Sequence changes in a minibinder against a Photobacterium antitoxin protein

The target was the antitoxin Xre/MbcA/ParS-like toxin-binding domain-containing protein from Photobacterium leiognathi.

Target sequence: MSVLKSIVSKDGVITPDCLAKALGIDLDKLASLIGVPHLFLVEPDLISTPQCQIKLNNFAKIMYFIVRWSGSALHACTWYCTEPLAEFGGITAEQLFKQERYDALMHYFAHLRSGGYA

Starting minibinder sequence: MPLSEDLYIILYAFGLALAKAGLSKKEREEVLSELKEIIKEGMKKGESLEEIYRKAKKYVEEYLKKR

Structure prediction before any mutation:
């Protein structure tokens, strides 16, 4: 995905600064959205851990889908935090993400893209 | 006593940094054992994750400087 290419450093590490900039938010907001301490987005040795990179990679993929059909990063971030998802009992994408249910979110977006849910 | 996920990630990151700096397995285990004590003491004192990380990082930097 082109968003992932633009935010990945040459050693394959997602850069939180570039991801936040692409979404028009600061690092504090990014940390809040993905549920990690701010420290984990500023210290290079912590950023590059597999644990942080899994969260950053999945968040980038999820936001890519929401931005594309919502039309803007602002609308995407708002939807991510606030839209109750009936298929998941009314919890938000943010809640699913913080439960580490990345595959559930990706499958949900795949169904939206296919047009199966008007 | 099991560490929180955040503190485990911090120890993991320091272990990688020590290996990259060329420490032997024995040296890395000695440093990581001391880091675990720094973390335990910080938790007892109610220190924040950032305070604990800063102390641990200072210890590692001073250790590498003296090698």
């Amino acid at each position: 995905m082109s968003v992932l290419k633009s935010i990945v450093s040459k050693d394959g590490v997602i850069t939180p600064d570039c991801l936040a900039k692409a979404l028009g938010i600061d690092l504090d907001k990014l940390a809040s959205l993905i549920g990690v301490p701010h420290l984990f987005l500023v210290e290079p040795d912590l950023i590059s851990t597999p644990q942080c990179q899994i969260k950053l990679n999945n968040f980038a993929k999820i936001m890519y889908f929401i931005v594309r059909w919502s039309g803007s990063a602002l609308h995407a971030c708002t939807w991510y935090c606030t839209e109750p998802l009936a298929e998941f009992g009314g919890i938000t994408a943010e809640q699913l993400f913080k439960q580490e249910r990345y595959d559930a979110l990706m499958h949900y977006f795949a169904h939206l893209r296919s047009g199966g849910y008007a | 006593m099991p560490l929180s996920e955040d503190l485990y990630i911090i120890l993991y990151a320091f272990g990688l940094a020590l290996a990259k700096a060329g420490l032997s397995k024995k040296e890395r285990e000695e440093v990581l054992s001391e880091l675990k004590e720094i973390i335990k003491e910080g938790m007892k004192k109610g220190e924040s994750l950032e305070e604990i990380y800063r102390k641990a990082k200072k210890y590692v930097e001073e250790y590498l400087k003296k090698r």

Every structure and outcome described here was predicted, and none was measured.

The first candidate changed E to W at position 50 of the binder and came out behind the starting design in the prediction. The glutamate, on helix 3, had only grazed target L39, and with tryptophan there the binder could not be placed reliably on the target. A bulky indole may have been hard to accommodate at this edge of the interface.

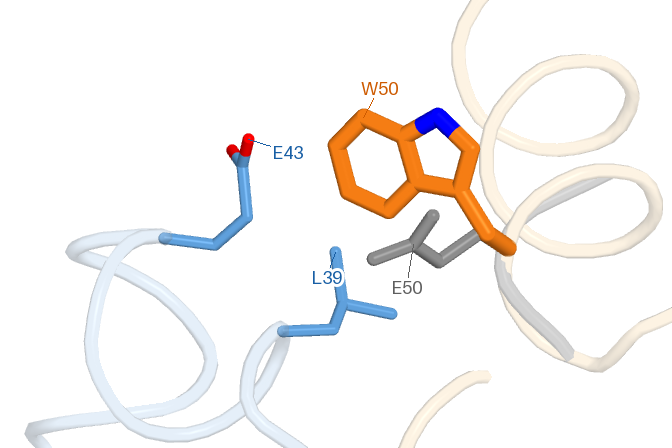
E to W at position 50, overlaid on the earlier pose, with the old side chain in gray, the new one in orange and target L39 and E43 in blue. Dashes in these pictures mark polar contacts in a single prediction; the text goes by what most predictions agree on, which may be fewer bonds.

Changing Y to N at position 8 and Y to R at position 53 also left the candidate behind the starting design. Binder Y8 had merely brushed target Q51, whereas Y53 had rested against target L39, E43 and L46 and hydrogen-bonded to E43. No dependable complex was predicted. Arginine could in principle pair with a glutamate, but it was probably a poor substitute for a ring lying against leucines, although neither mutation was tested alone.

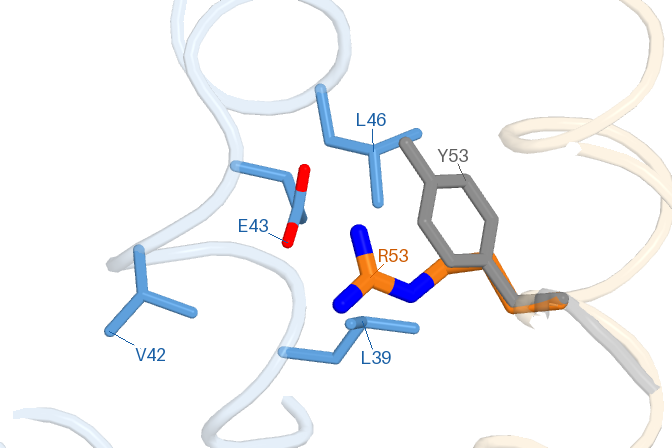
Y to R at position 53, overlaid on the earlier pose, with target L39, V42, E43 and L46.

The next candidate combined D to E at position 6 with A to L at position 13, and it fell behind in the prediction. On binder helix 1, D6 had packed against target P37 and F40, and A13 against target D45. Both replacements were longer, and the binder's placement became uncertain. Crowding at either site was a plausible cause.

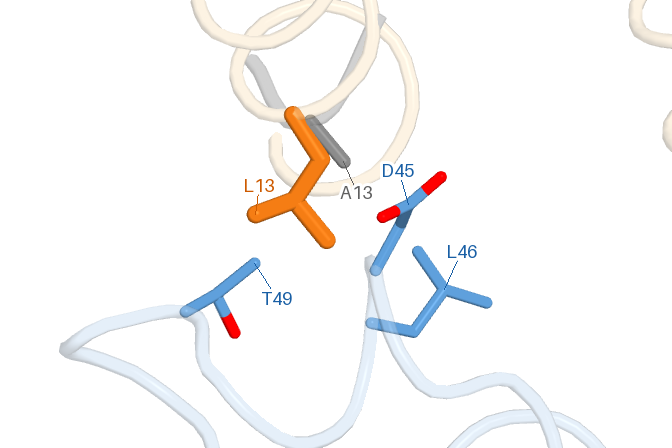
A to L at position 13, overlaid on the earlier pose, with target D45, L46 and T49.

With I to V at position 9 and L to Q at position 16, the design came out ahead and became the running best. Valine kept the isoleucine's contacts with target F40, T49 and Q51, while position 16 had no persistent contact before or after. Elsewhere, binder R54 gained a salt bridge to target E43. The smaller valine may have let the binder settle more favorably, but its effect could not be separated from that of the glutamine.

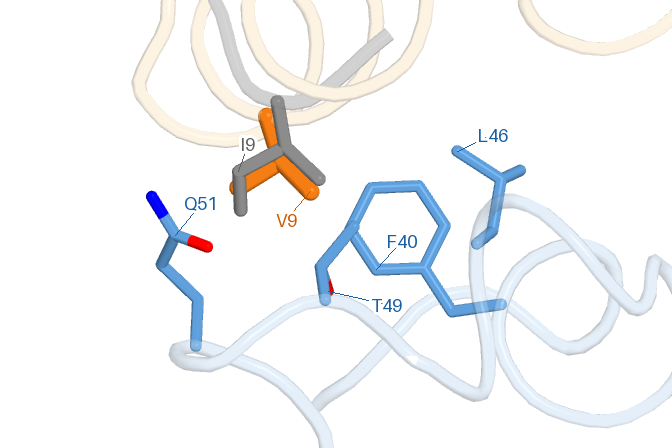
I to V at position 9, with target F40, L46, T49 and Q51.

V to L at position 9 put the candidate far behind the new running best. Where valine had fitted against target F40, T49 and Q51, leucine gave no trustworthy arrangement of the two proteins. Leucine is also hydrophobic, but it is larger and branches farther from the backbone, which suggested that this site was sensitive to shape.

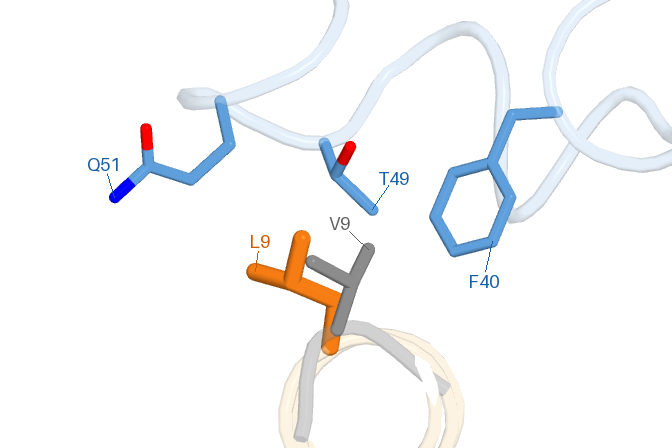
V to L at position 9, with target F40, T49 and Q51.

A candidate carrying I to V at position 10 came out far behind in the prediction. In the running best, the isoleucine had lain against target F40, and removing a single methylene left the binding mode unresolved. Valine may have been too short to support that packing, or the binder's own structure around it.

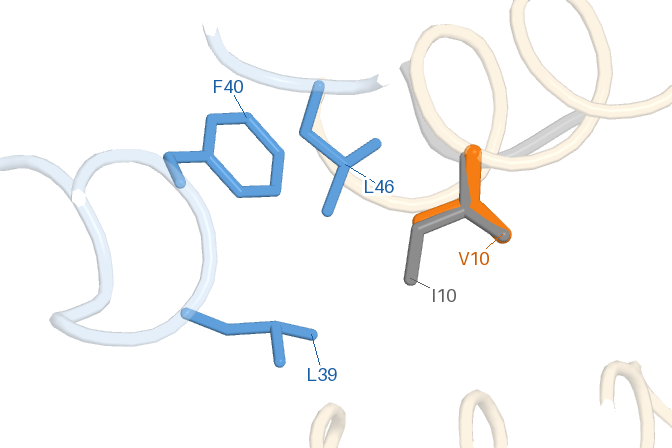
I to V at position 10, with target L39, F40 and L46.

Y to S at position 12 was tried together with E to K at position 50, and the pair finished far behind. Binder Y12 had covered target P50, and E50 had lightly touched target L39. The candidate had no well-defined position on the target, so the result could not distinguish the loss of an aromatic ring from the reversal of a charge.

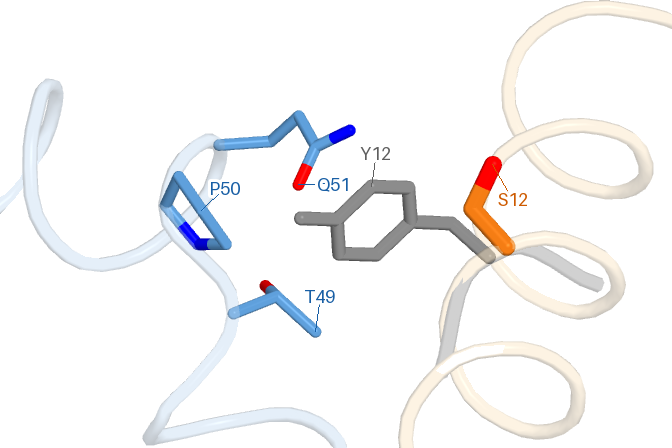
Y to S at position 12, overlaid on the earlier pose, with target T49, P50 and Q51.

The prediction placed Y to F at position 53 far behind the running best. The tyrosine had packed against target L39, E43 and L46, and phenylalanine, which lacks only the hydroxyl, yielded no reliable complex. A polar tip may suit the neighborhood of target E43. However, the hydrogen bond seen in the starting design was not evident in the running best, so the contacts did not fully explain the loss.

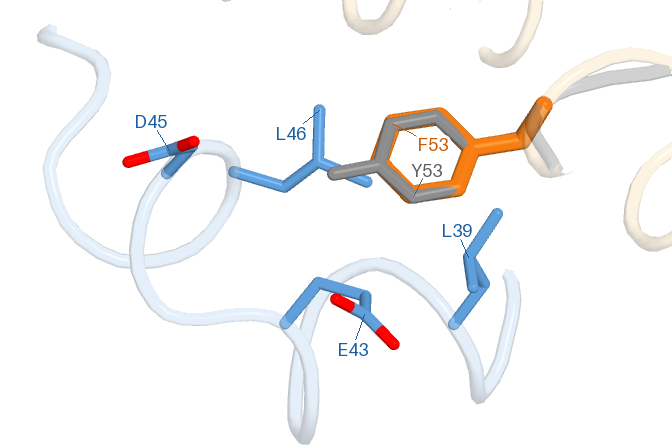
Y to F at position 53, overlaid on the earlier pose, with target L39, E43, D45 and L46.

Pairing A to G at position 13 with Y to F at position 63 left the design far behind. Binder A13 had been in slight contact with target D45, L46 and T49, while Y63 had no lasting contact, and the new complex was poorly defined. Glycine tends to destabilize helices and may have loosened helix 1, though an effect of position 63 on the fold was not excluded.

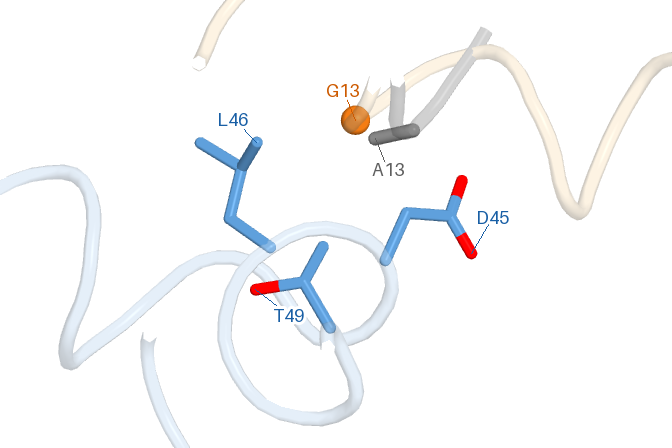
A to G at position 13, overlaid on the earlier pose, with target D45, L46 and T49.

A to V at position 17 came out ahead in the prediction and was carried forward. Alanine had made no consistent contact with the target, whereas valine packed against target D45. The added methyl groups appeared to extend the interface along helix 1, a reminder that even a charged residue offers some surface for packing.

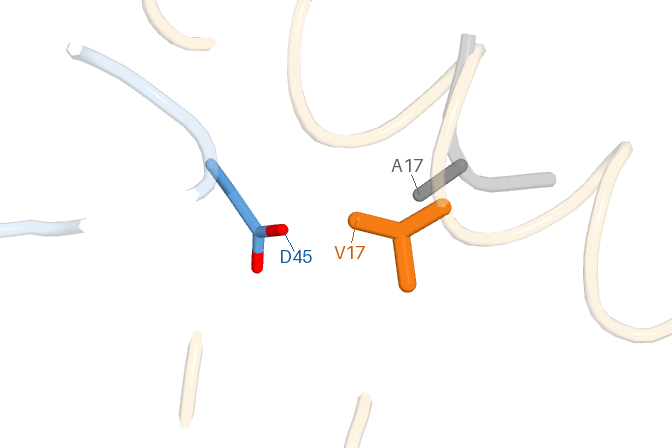
A to V at position 17, with target D45.

The following candidate changed K to S at position 57 and landed far behind the running best. The lysine had formed a salt bridge with target E43, and with serine the binder had no settled placement. Serine has neither the charge nor the reach of lysine, so the ion pair probably helped to anchor helix 3 in this design.

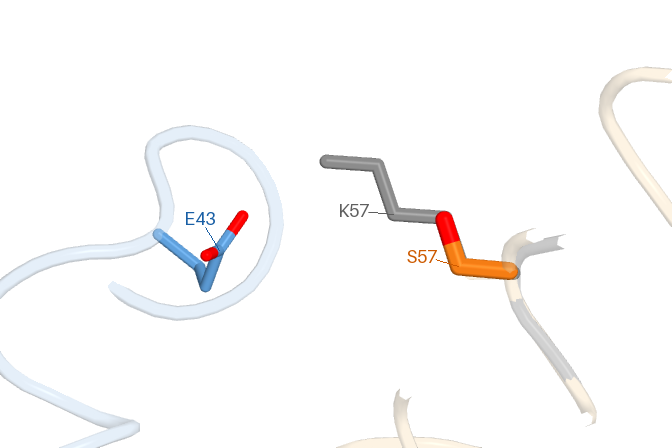
K to S at position 57, overlaid on the earlier pose, with target E43.

Together, E to Q at position 5 and I to Y at position 10 came out behind. Glutamine removed a negative charge close to target E100 and touched that residue only lightly. Binder I10, by then just skimming target F40 and L46, gave way to a tyrosine that packed against both and against target L39. These changes looked favorable, and the contacts did not explain the outcome.

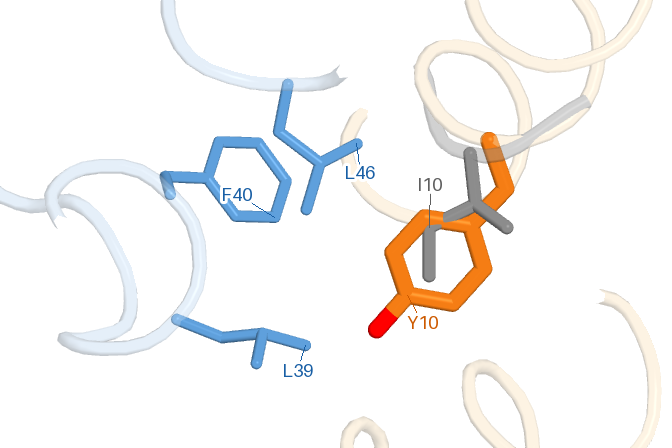
I to Y at position 10, with target L39, F40 and L46.

D to E at position 6, this time with L to S at position 49, put the design far behind in the prediction. Binder D6 and L49 had both pressed on target P37 and F40, from different helices, and no credible complex remained after the change. A small polar serine would be expected to cover this hydrophobic patch poorly. Glutamate at position 6 had also appeared in an earlier losing candidate, however, and may have contributed.

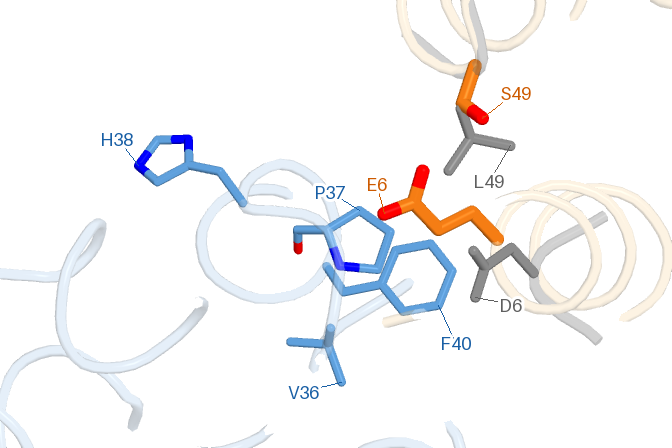
L to S at position 49 and D to E at position 6, overlaid on the earlier pose, with target V36, P37, H38 and F40.

A candidate with D to F at position 6 and V to S at position 9 fell behind the running best. Phenylalanine retained the contacts with target P37 and F40 and added V36, and binder M1 came to rest against target K55. Serine still met target F40 but lost the valine's contacts with T49 and Q51. That loss may have outweighed the new packing, although the mutations were not separated.

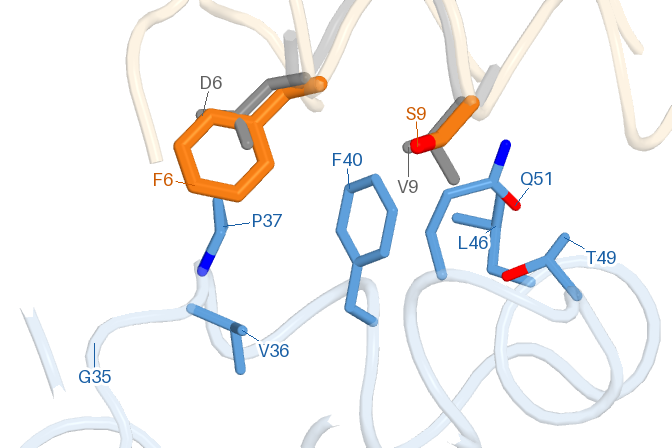
V to S at position 9 and D to F at position 6, with target residues including V36, P37, F40, T49 and Q51.

L to Q at position 7 moved the design ahead in the prediction, making it the running best. Neither side chain was in steady contact with the target, so the interface offered no direct explanation. An indirect effect on the binder's own structure or surface was possible.

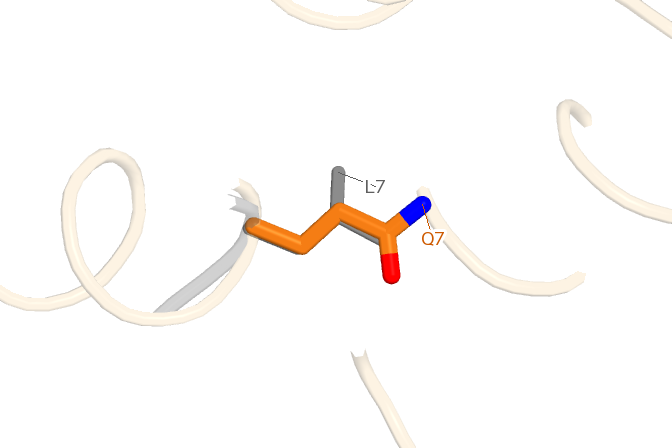
L to Q at position 7, with no target residue near enough to be drawn.

On its own, Y to S at position 12 came out about level with the running best and was not kept. Tyrosine had packed against target T49, P50 and Q51. Serine instead hydrogen-bonded to target Q51, and binder A13 gained packing against target L46, apparently an even trade. The ring was thus dispensable here, which cast suspicion on the lysine at position 50 in the earlier pair, though the surrounding sequence had since changed.

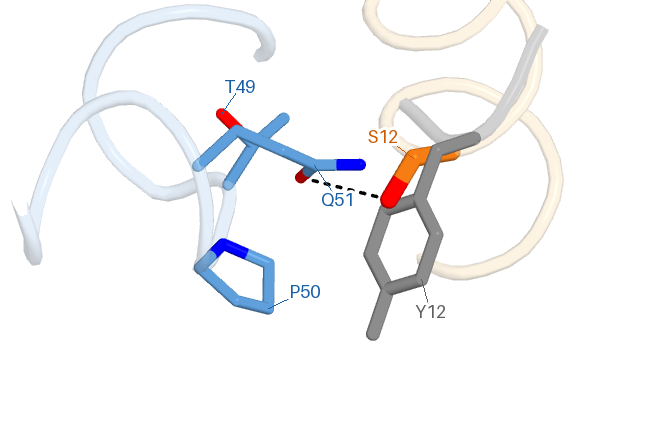
Y to S at position 12, with target T49, P50 and Q51.

The combination of D to S at position 6 and R to K at position 54 ended behind. Serine kept the aspartate's contact with target F40 but not with P37, and lysine did not reproduce the arginine's salt bridge to target E43. Binder L49 also lost its packing against target F40. Both replacements were shorter, and reduced reach at either site could have accounted for the result.

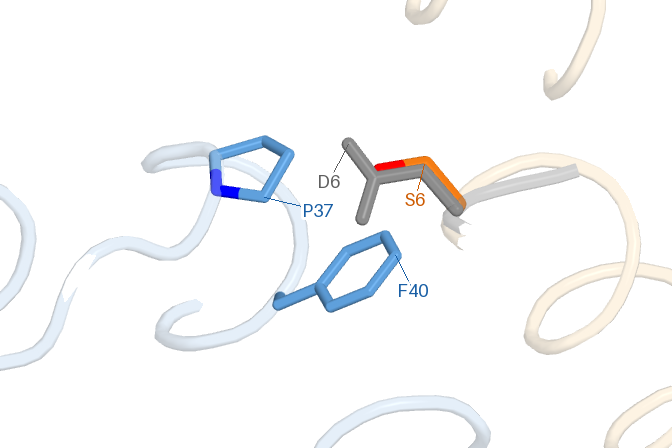
D to S at position 6, with target P37 and F40.

E to K at position 5 and Y to T at position 12 brought the candidate out ahead, and both mutations entered the running best. Lysine turned the like-charge encounter with target E100 into a salt bridge. Threonine gave up target P50, kept the packing against T49 and Q51 and hydrogen-bonded to Q51, while binder A13 gained contact with target L46. Serine had produced those last two interactions without a net benefit, so the gain probably came from the salt bridge, the threonine's packing or both.

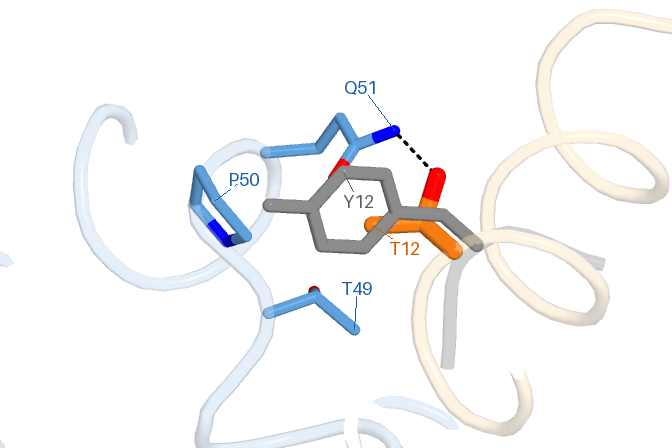
Y to T at position 12, with target T49, P50 and Q51.

With V to F at position 9 and V to N at position 17, the design came out far behind in the prediction. Phenylalanine kept target F40 and Q51 but exchanged T49 for L46, and asparagine replaced packing against target D45 with a hydrogen bond to its backbone. Binder I10 and L49 gained packing against target F40 and L39, respectively, and binder Q16 hydrogen-bonded to target Q51. Binder T12, however, lost its hold on target T49 and Q51. The large ring may have shifted helix 1, though the asparagine could have shared responsibility.

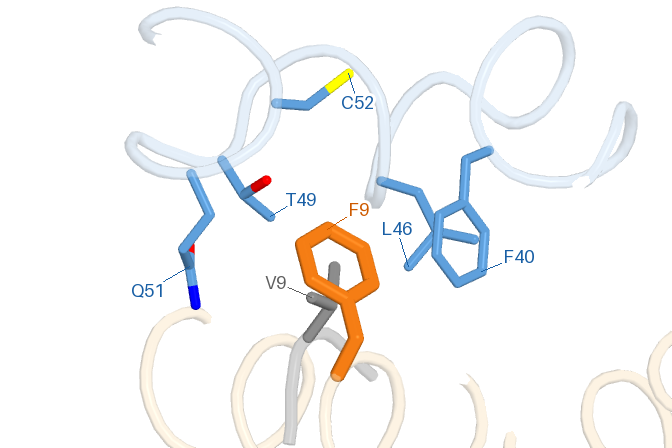
V to F at position 9, with target F40, L46, T49, Q51 and C52.

The best design overall therefore carried K5, Q7, V9, T12, Q16 and V17, all changes on binder helix 1. It came out far ahead of the starting design, and its interface was predicted with confidence.

Final sequence: MPLSKDQYVILTAFGQVLAKAGLSKKEREEVLSELKEIIKEGMKKGESLEEIYRKAKKYVEEYLKKR

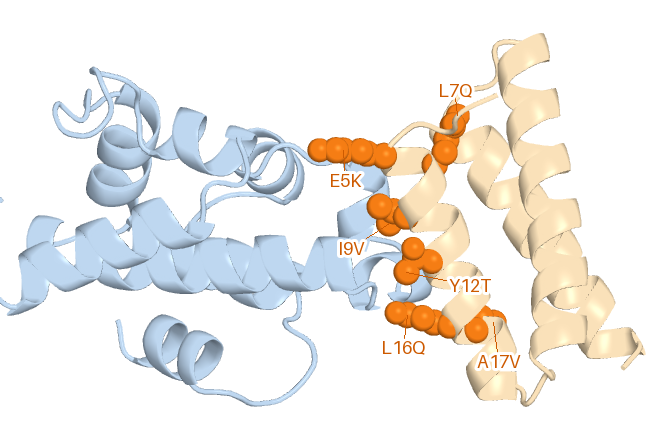
The whole final complex, with the target in pale blue, the binder in pale orange and the side chains that differ from the start as orange spheres.

On helix 1, the predictions favored compact side chains: valine at position 9 against target F40, T49 and Q51, threonine at 12 packing and hydrogen-bonding at target Q51, alanine at 13 against target D45 and L46, and valine at 17 against target D45. They also favored lysine at 5 opposite target E100, and keeping aspartate at 6 beside target P37 and F40. Several of these preferences rested only on paired mutations.

On helix 3, they favored leucine at 49 against target P37 and F40, glutamate at 50 beside target L39, and tyrosine at 53 against target L39, E43 and L46. Binder I10, K57 and possibly R54 were best retained, although they were not among the final design's main contacts. The changes to avoid, on this computed evidence, were leucine at 9, valine at 10, removal of the hydroxyl at 53 and loss of the lysine at 57. Less certainly, the predictions also disfavored serine or phenylalanine at 9, glycine or leucine at 13, serine at 49, and tryptophan or lysine at 50.